The target is the flagellar secretion chaperone FliS from Pseudomonadota: MNGLQAYQRVNTQTSIVDADPHKLIQLLYDGALERINMAKARMQAKDFEGKGRLISKTMEIVGGLRSFLDFEKGGELAERLETLYDYMERTLFEANRYNDAAKLDEVARLLRQIKEGWDGIRGEVLSGQQAAV

We start from this nanobody, numbered sequentially along its chain: QVQLQESGGGLVQAGGSLRLSCAASGSEFQGGIYGWYRQAPGKEREFVAAIFGNALALYADSVKGRFTISRDNAKNTVYLQMNSLKPEDTAVYYCAVLPSLLRNDLYWGQGTQVTVSS

Here is the predicted structure of the unmutated complex.
Amino acid sequence: MNGLQAYQRVNTQTSIVDADPHKLIQLLYDGALERINMAKARMQAKDFEGKGRLISKTMEIVGGLRSFLDFEKGGELAERLETLYDYMERTLFEANRYNDAAKLDEVARLLRQIKEGWDGIRGEVLSGQQAAV
Amino acid sequence: QVQLQESGGGLVQAGGSLRLSCAASGSEFQGGIYGWYRQAPGKEREFVAAIFGNALALYADSVKGRFTISRDNAKNTVYLQMNSLKPEDTAVYYCAVLPSLLRNDLYWGQGTQVTVSS
């Protein structure tokens, strides 16, 4: 996905300048995913200090996402997301402790699933329906 | 609810620096995504920078390397350090917050004018 994705990303950034908070949230998930990818590369290069800093930054982002939840507005969806973010934080801790790239991949997979489904999740909350996920 | 008050705007010559401040009041300071947007005359409001916790800062390509967003949780304040200013940075700068992940709307400050003369 070369030119088409670059075009779509530019078009998406233009849409965020219309004060659409969806794009800010997407950028936040992308920031976490980028740091996971960089941590995997540092682990392969045996730069364990650099890997540790990047995993710690990822854990801070996920912990922030967890504290960012509005349980009053989000109800059951917010509770399910909190459980998932808590799992991610614990999994990142283990990935860091044991230099376990498969655990990094698991967290990345979960973040991608949330990111890709975010519009549907947001739409259900805004319509007053709780997501069953 | 969060309320935002910007300050630090003004007139500066090209190549100069300014630091904008956004004082936030309310119990949601630590959990939100805070950002800066700007609106030049006759143009749409555009993204400049955003910060989430102390872990992630994001920048528009046009300001990357020149602007730095930061926060001071003890003062409930978000900053935008603007270096190497250009005339095209002239705009009203707005602080904004998305207070929670499941909200639909950004909350905005009143704006502060930045004018960069050649």

Every structure and outcome we discuss is computed rather than measured.

## Design 1: L98E and S100E

We begin in the binder's CDR3, where L98 rests against target P21, I25 and F68, and S100 grazes target F68 and D70. Both become glutamate: predicted binding deteriorates sharply versus the starting design.

No reliable pose emerges. Burying a charge among hydrophobic residues is probably costly, but we cannot separate the two mutations.

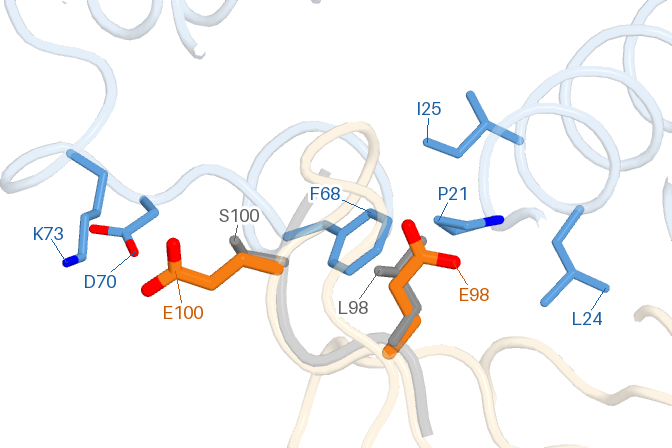
L98E and S100E laid onto the earlier pose near target P21, I25, F68 and D70, with old side chains gray, new ones orange and target residues blue. Dashes in these pictures mark polar contacts in a single prediction; the text counts only contacts that most of the models share.

## Design 2: L98A and L106W

Now we shrink L98 and enlarge binder L106, which touches target A19 and P21. The pair compromises predicted affinity.

Again, the binder cannot be placed with confidence. Alanine may leave a hollow, or tryptophan may crowd its neighbors.

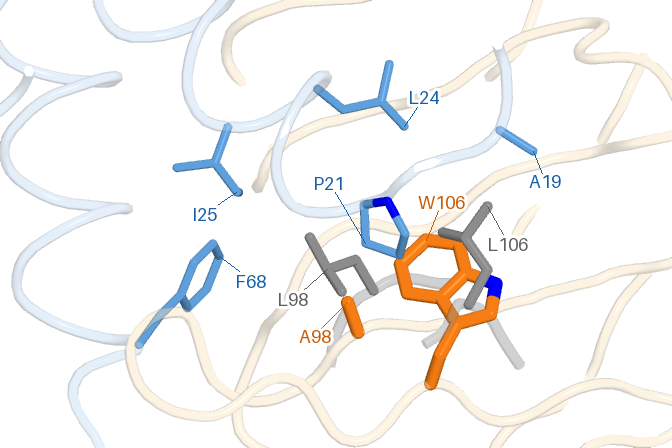
L98A and L106W beside target A19, P21, I25 and F68.

## Design 3: L101W and D105S

Binder L101 meets target I25, F68 and W118, and shares a backbone hydrogen bond with F68. Binder D105 skims target P21. With L101W and D105S in place, predicted binding falls.

The pose is uncertain, so an oversized tryptophan is only a guess. We keep the starting design.

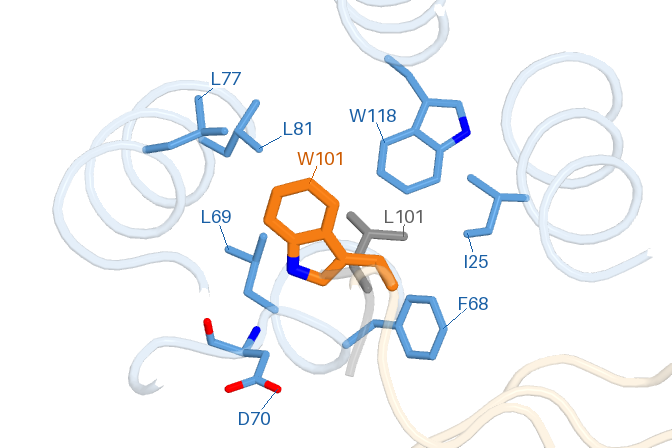
L101W among target I25, F68, L69 and W118.

## Design 4: L56V and L58F

Over in CDR2, L56 contacts target L28 and I61, while L58 contacts target L27. The L56V and L58F variant looks like a better binder in the prediction, and becomes the running best.

The pose shifts, and binder A55 leaves target E60. Valine keeps target I61, while phenylalanine spans L27 and L28, plausibly covering surface that the shorter valine gives up.

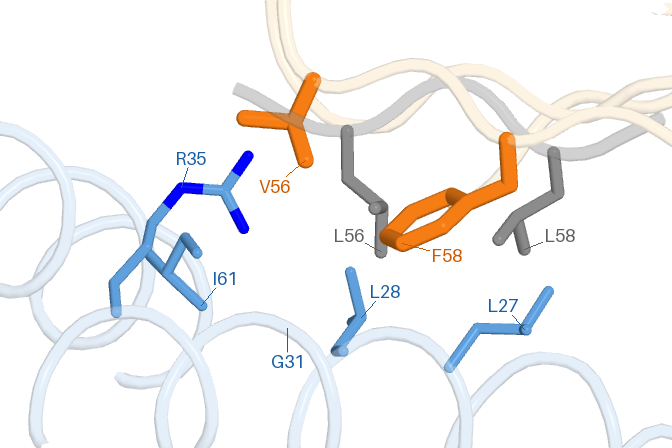
L56V and L58F near target L27, L28 and I61.

## Design 5: F52M

Still in CDR2, F52 lies against target L28, G64 and F68. The predicted affinity conferred by F52M exceeds that of the running best, so we carry it forward.

Methionine trades target F68 for L65. Binder N54 gains a hydrogen bond to the target's E60 backbone, F58 takes over target I61 from V56, and L98 reaches target L24. A flexible chain probably settles against this helix more easily than a rigid ring.

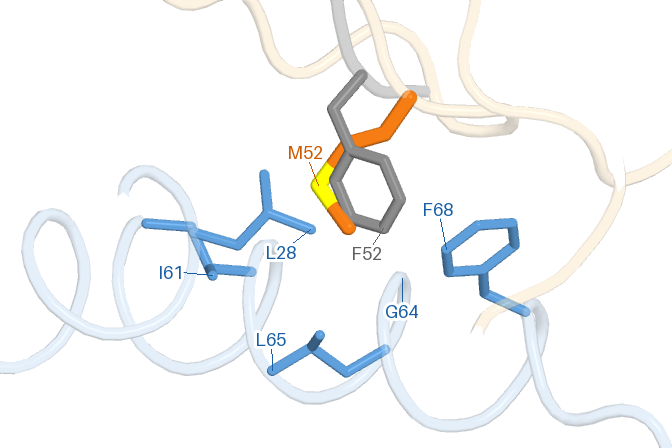
F52M beside target L28, G64, L65 and F68.

## Design 6: G31L and L102I

The binder's G31, in CDR1, only brushes target F68, while L102, in CDR3, touches target G74 and W118. Following G31L and L102I, we expect the binder to hold less tightly.

The new leucine remains peripheral. Isoleucine reaches target K73 but loses W118, and binder E44 comes near the similarly charged target D18. Either could contribute to the loss.

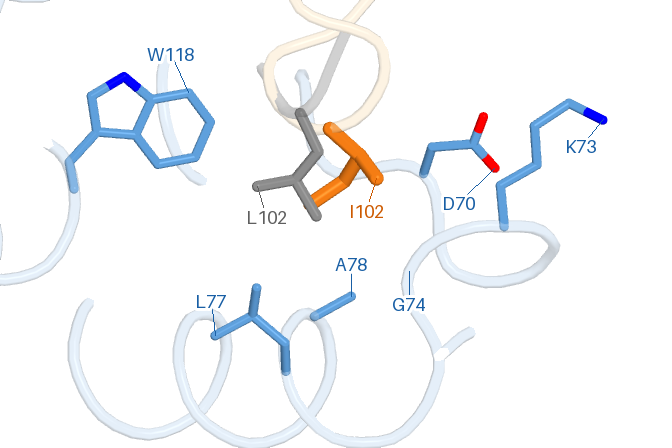
L102I near target K73, G74 and W118.

## Design 7: S100F

In the running best, binder S100 sits against target D70. Serine becomes phenylalanine: predicted binding deteriorates greatly.

The ring still touches D70, but the pose moves. Despite some new contacts, CDR2 loses its hydrogen bond to target E60, M52 leaves target L65, and F58 leaves target I61. Bulk beside this acidic loop residue seems to displace the binder.

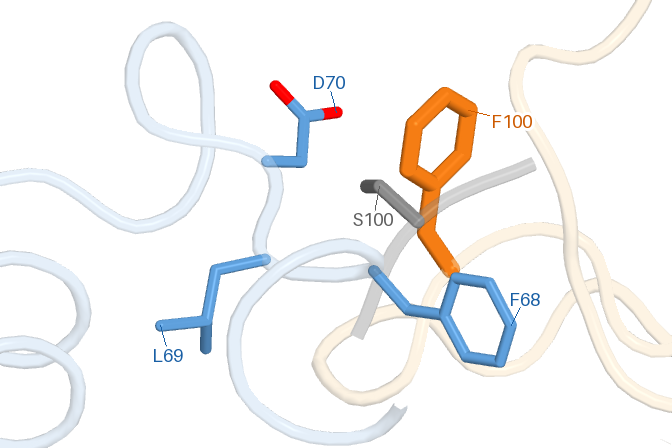
S100F beside target F68, L69 and D70.

## Design 8: L101M

Binder L101 now nestles among target I25, F68, L69 and W118. The L101M mutation reduces predicted affinity, so leucine stays.

Methionine reaches target L81 and Y85, but gives up L69 and the backbone hydrogen bond with F68. The extra reach may not repay the loss of that bond.

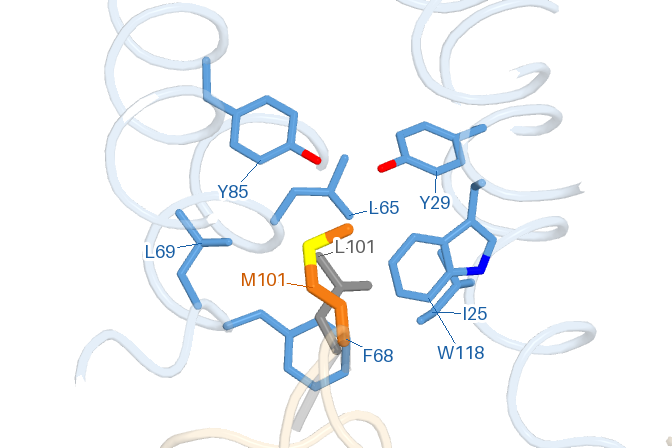
L101M among target I25, F68, Y85 and W118.

## Design 9: G32W and V56A

Binder G32, in CDR1, has a glancing contact with target F68, and V56 leans on target E60. With G32W and V56A in place, modelled binding falls.

Tryptophan finds no lasting partner, while alanine retains E60. These contacts don't clearly explain the decline.

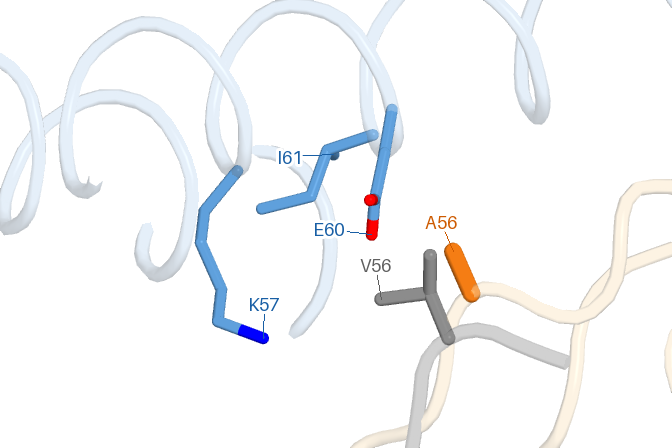
V56A near target K57, E60 and I61.

## Design 10: G31N and I33V

In CDR1, G31 grazes target F68, and I33 contacts target L24, L28 and F68. The G31N and I33V variant is predicted to be a better binder than the running best, and we keep both mutations.

Asparagine lightly meets target S67 and F68, while valine keeps L24 and F68 but releases L28. A smaller side chain may ease crowding, or a polar one may suit the interface's edge. Neither is tested alone.

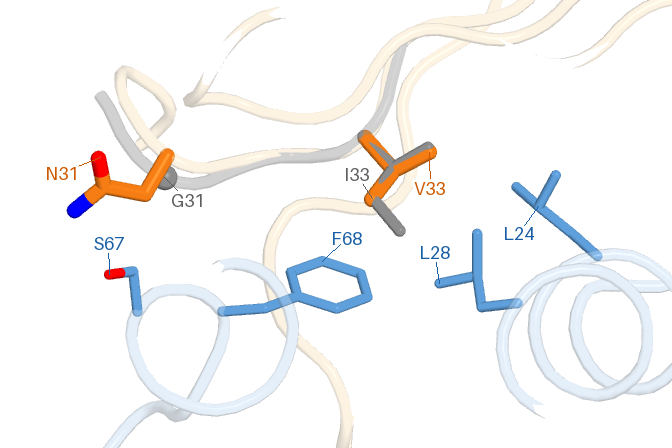
G31N and I33V near target L24, L28, S67 and F68, with the old binder laid onto the new pose.

## Design 11: P99L and L101M

Binder P99 just reaches target F68, while L101 contacts target I25, F68, L69, Y85 and W118. The computed affinity with P99L and L101M roughly equals that of the running best, so we adopt neither.

L99 stays marginal. This time methionine preserves the backbone hydrogen bond and adds target Y29 and L65. However, binder R103 approaches target K73, and repulsion between these positive charges may offset any gain.

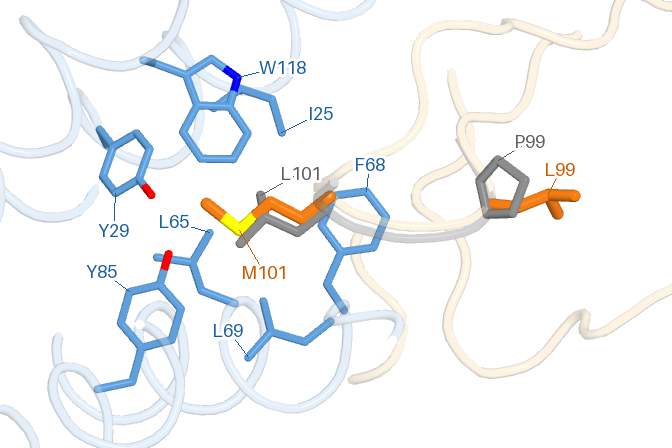
P99L and L101M with target Y29, L65, F68 and W118.

## Design 12: F58M and N104I

Binder F58 covers target L27, L28 and I61, and N104, in CDR3, touches target L126. Following F58M and N104I, the nanobody is expected to bind far less tightly.

Methionine loses target I61, isoleucine moves to target V125, and binder L101 loses target L69. The ring's broad surface may be missed, though either mutation could be responsible.

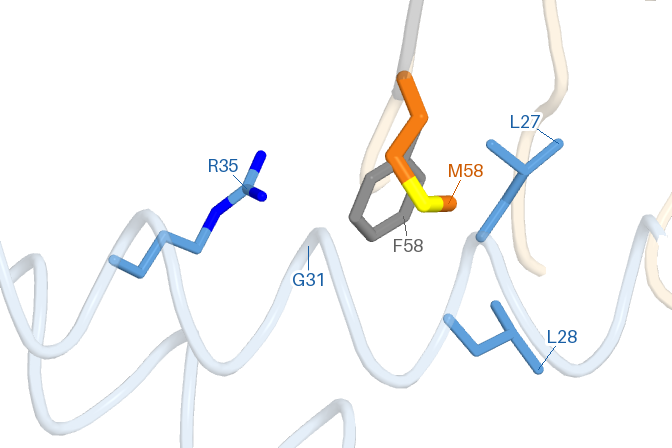
F58M near target L27, L28, G31 and R35, with the old binder laid onto the new pose.

## Design 13: S100I

We return to binder S100, now in light contact with target F68 and D70. Serine becomes isoleucine: computed binding deteriorates steeply versus the running best.

Isoleucine presses against D70, and CDR2 loses the same contacts as with S100F, including its hydrogen bond. Together, these designs suggest that a large hydrophobic residue here disturbs the fit well beyond its own site.

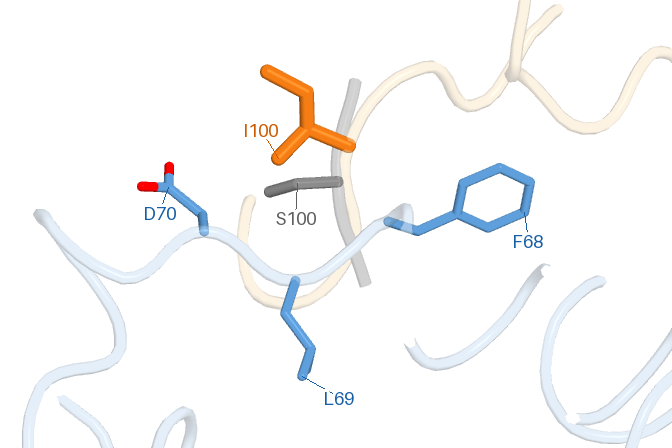
S100I beside target F68, L69 and D70.

## Design 14: L98W

Binder L98 occupies the patch formed by target P21, L24, I25 and F68. The L98W mutation weakens predicted affinity.

Tryptophan touches the same residues, but binder V33 loses target L24. The larger ring apparently crowds a neighbor without finding new partners.

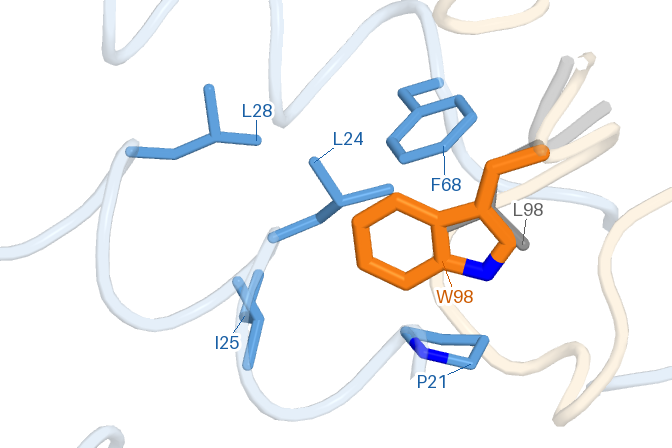
L98W against target P21, L24, I25 and F68.

## Design 15: V33L and M52L

Binder V33 meets target L24 and F68, while M52 stretches across target L28, I61, G64 and L65. In the prediction, the double leucine variant looks like a much worse binder than the running best.

L33 regains target L28, and other contacts appear, but L52 loses target I61 and L65. Branched leucine may lack methionine's reach, or the added bulk in CDR1 may interfere.

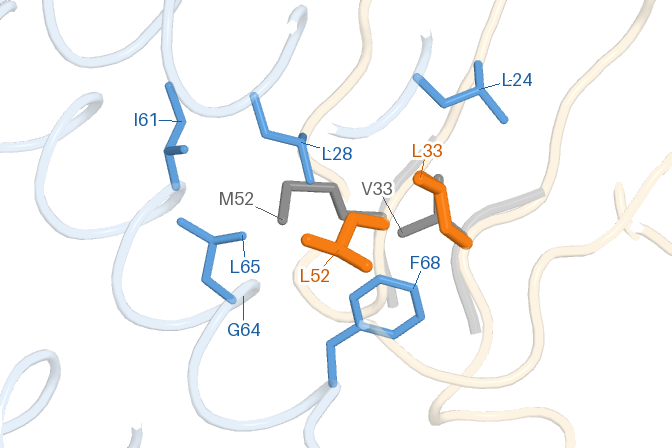
V33L and M52L near target L24, L28, I61 and L65.

## Design 16: L101M and L102F

Binder L101 sits among target I25, F68, L69, Y85 and W118, and L102 touches target G74, L77, A78 and W118. The predicted affinity conferred by L101M and L102F exceeds that of the running best, and both are carried forward.

Phenylalanine keeps leucine's partners and adds target L69, D70, K73, L81 and V125. Methionine exchanges target I25 for L65 with the backbone bond intact, and binder S100 gains a hydrogen bond to D70. The ring plausibly fills a roomy pocket. Since L101M brings no gain in earlier designs, L102F is the likelier contributor, but we never see it alone.

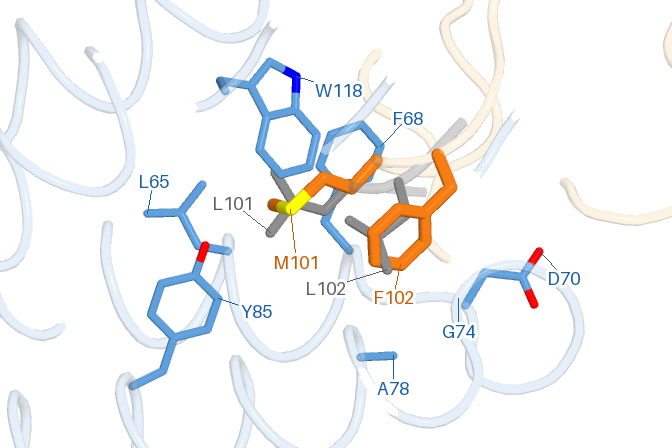
L101M and L102F among target L65, F68, G74, A78 and W118.

## Design 17: Y34F

Binder Y34, in CDR1, has no persistent contact with the target. Following Y34F, the nanobody is expected to bind about as tightly as the running best, and we keep tyrosine.

Phenylalanine also stays clear of the target, so the hydroxyl probably matters little. Binder E44 moves away from target D18 without evident benefit.

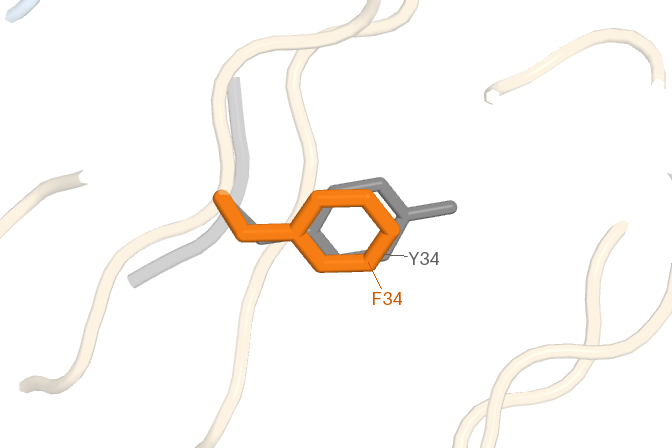
Y34F, with no target residue close enough to draw.

## What this target wants

Design 16 is the best overall, with predicted binding far better than at the start. It carries G31N, I33V, F52M, L56V, L58F, L101M and L102F.

Here is its sequence: QVQLQESGGGLVQAGGSLRLSCAASGSEFQNGVYGWYRQAPGKEREFVAAIMGNAVAFYADSVKGRFTISRDNAKNTVYLQMNSLKPEDTAVYYCAVLPSMFRNDLYWGQGTQVTVSS

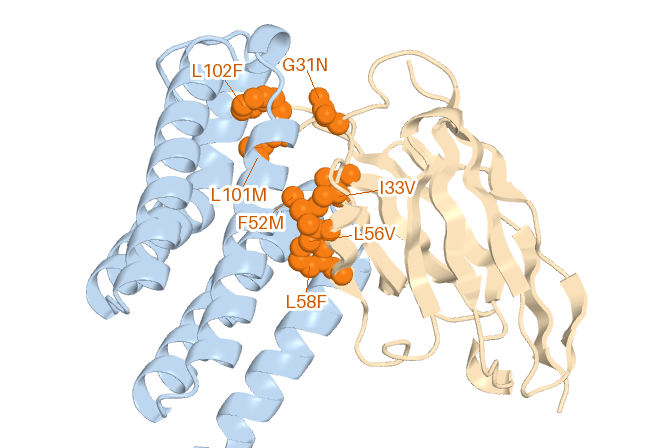
The whole final complex, with the target pale blue, the binder pale orange and the side chains that differ from the start as orange spheres.

The predictions favor a largely hydrophobic interface with carefully sized side chains. In CDR3, that means leucine at 98 against target P21, L24, I25 and F68. It also means methionine at 101 paired with phenylalanine at 102 around target W118, with the backbone hydrogen bond to F68 preserved. Position 100 does best as a small, polar serine beside target D70.

In CDR2, they favor flexible methionine at 52, reaching target L65, and an aromatic ring at 58 over target L27, L28 and I61, paired with valine at 56. Binder N54 adds a hydrogen bond to the target's E60 backbone. In CDR1, they favor asparagine at 31 together with compact valine at 33.

Above all, the predictions argue against bulky hydrophobic residues at 100. They also discourage tryptophan at 98 and L101M on its own. With less certainty, because the mutations come in pairs, they warn against charge or a very small residue at 98, leucine at 52, and losing the ring at 58.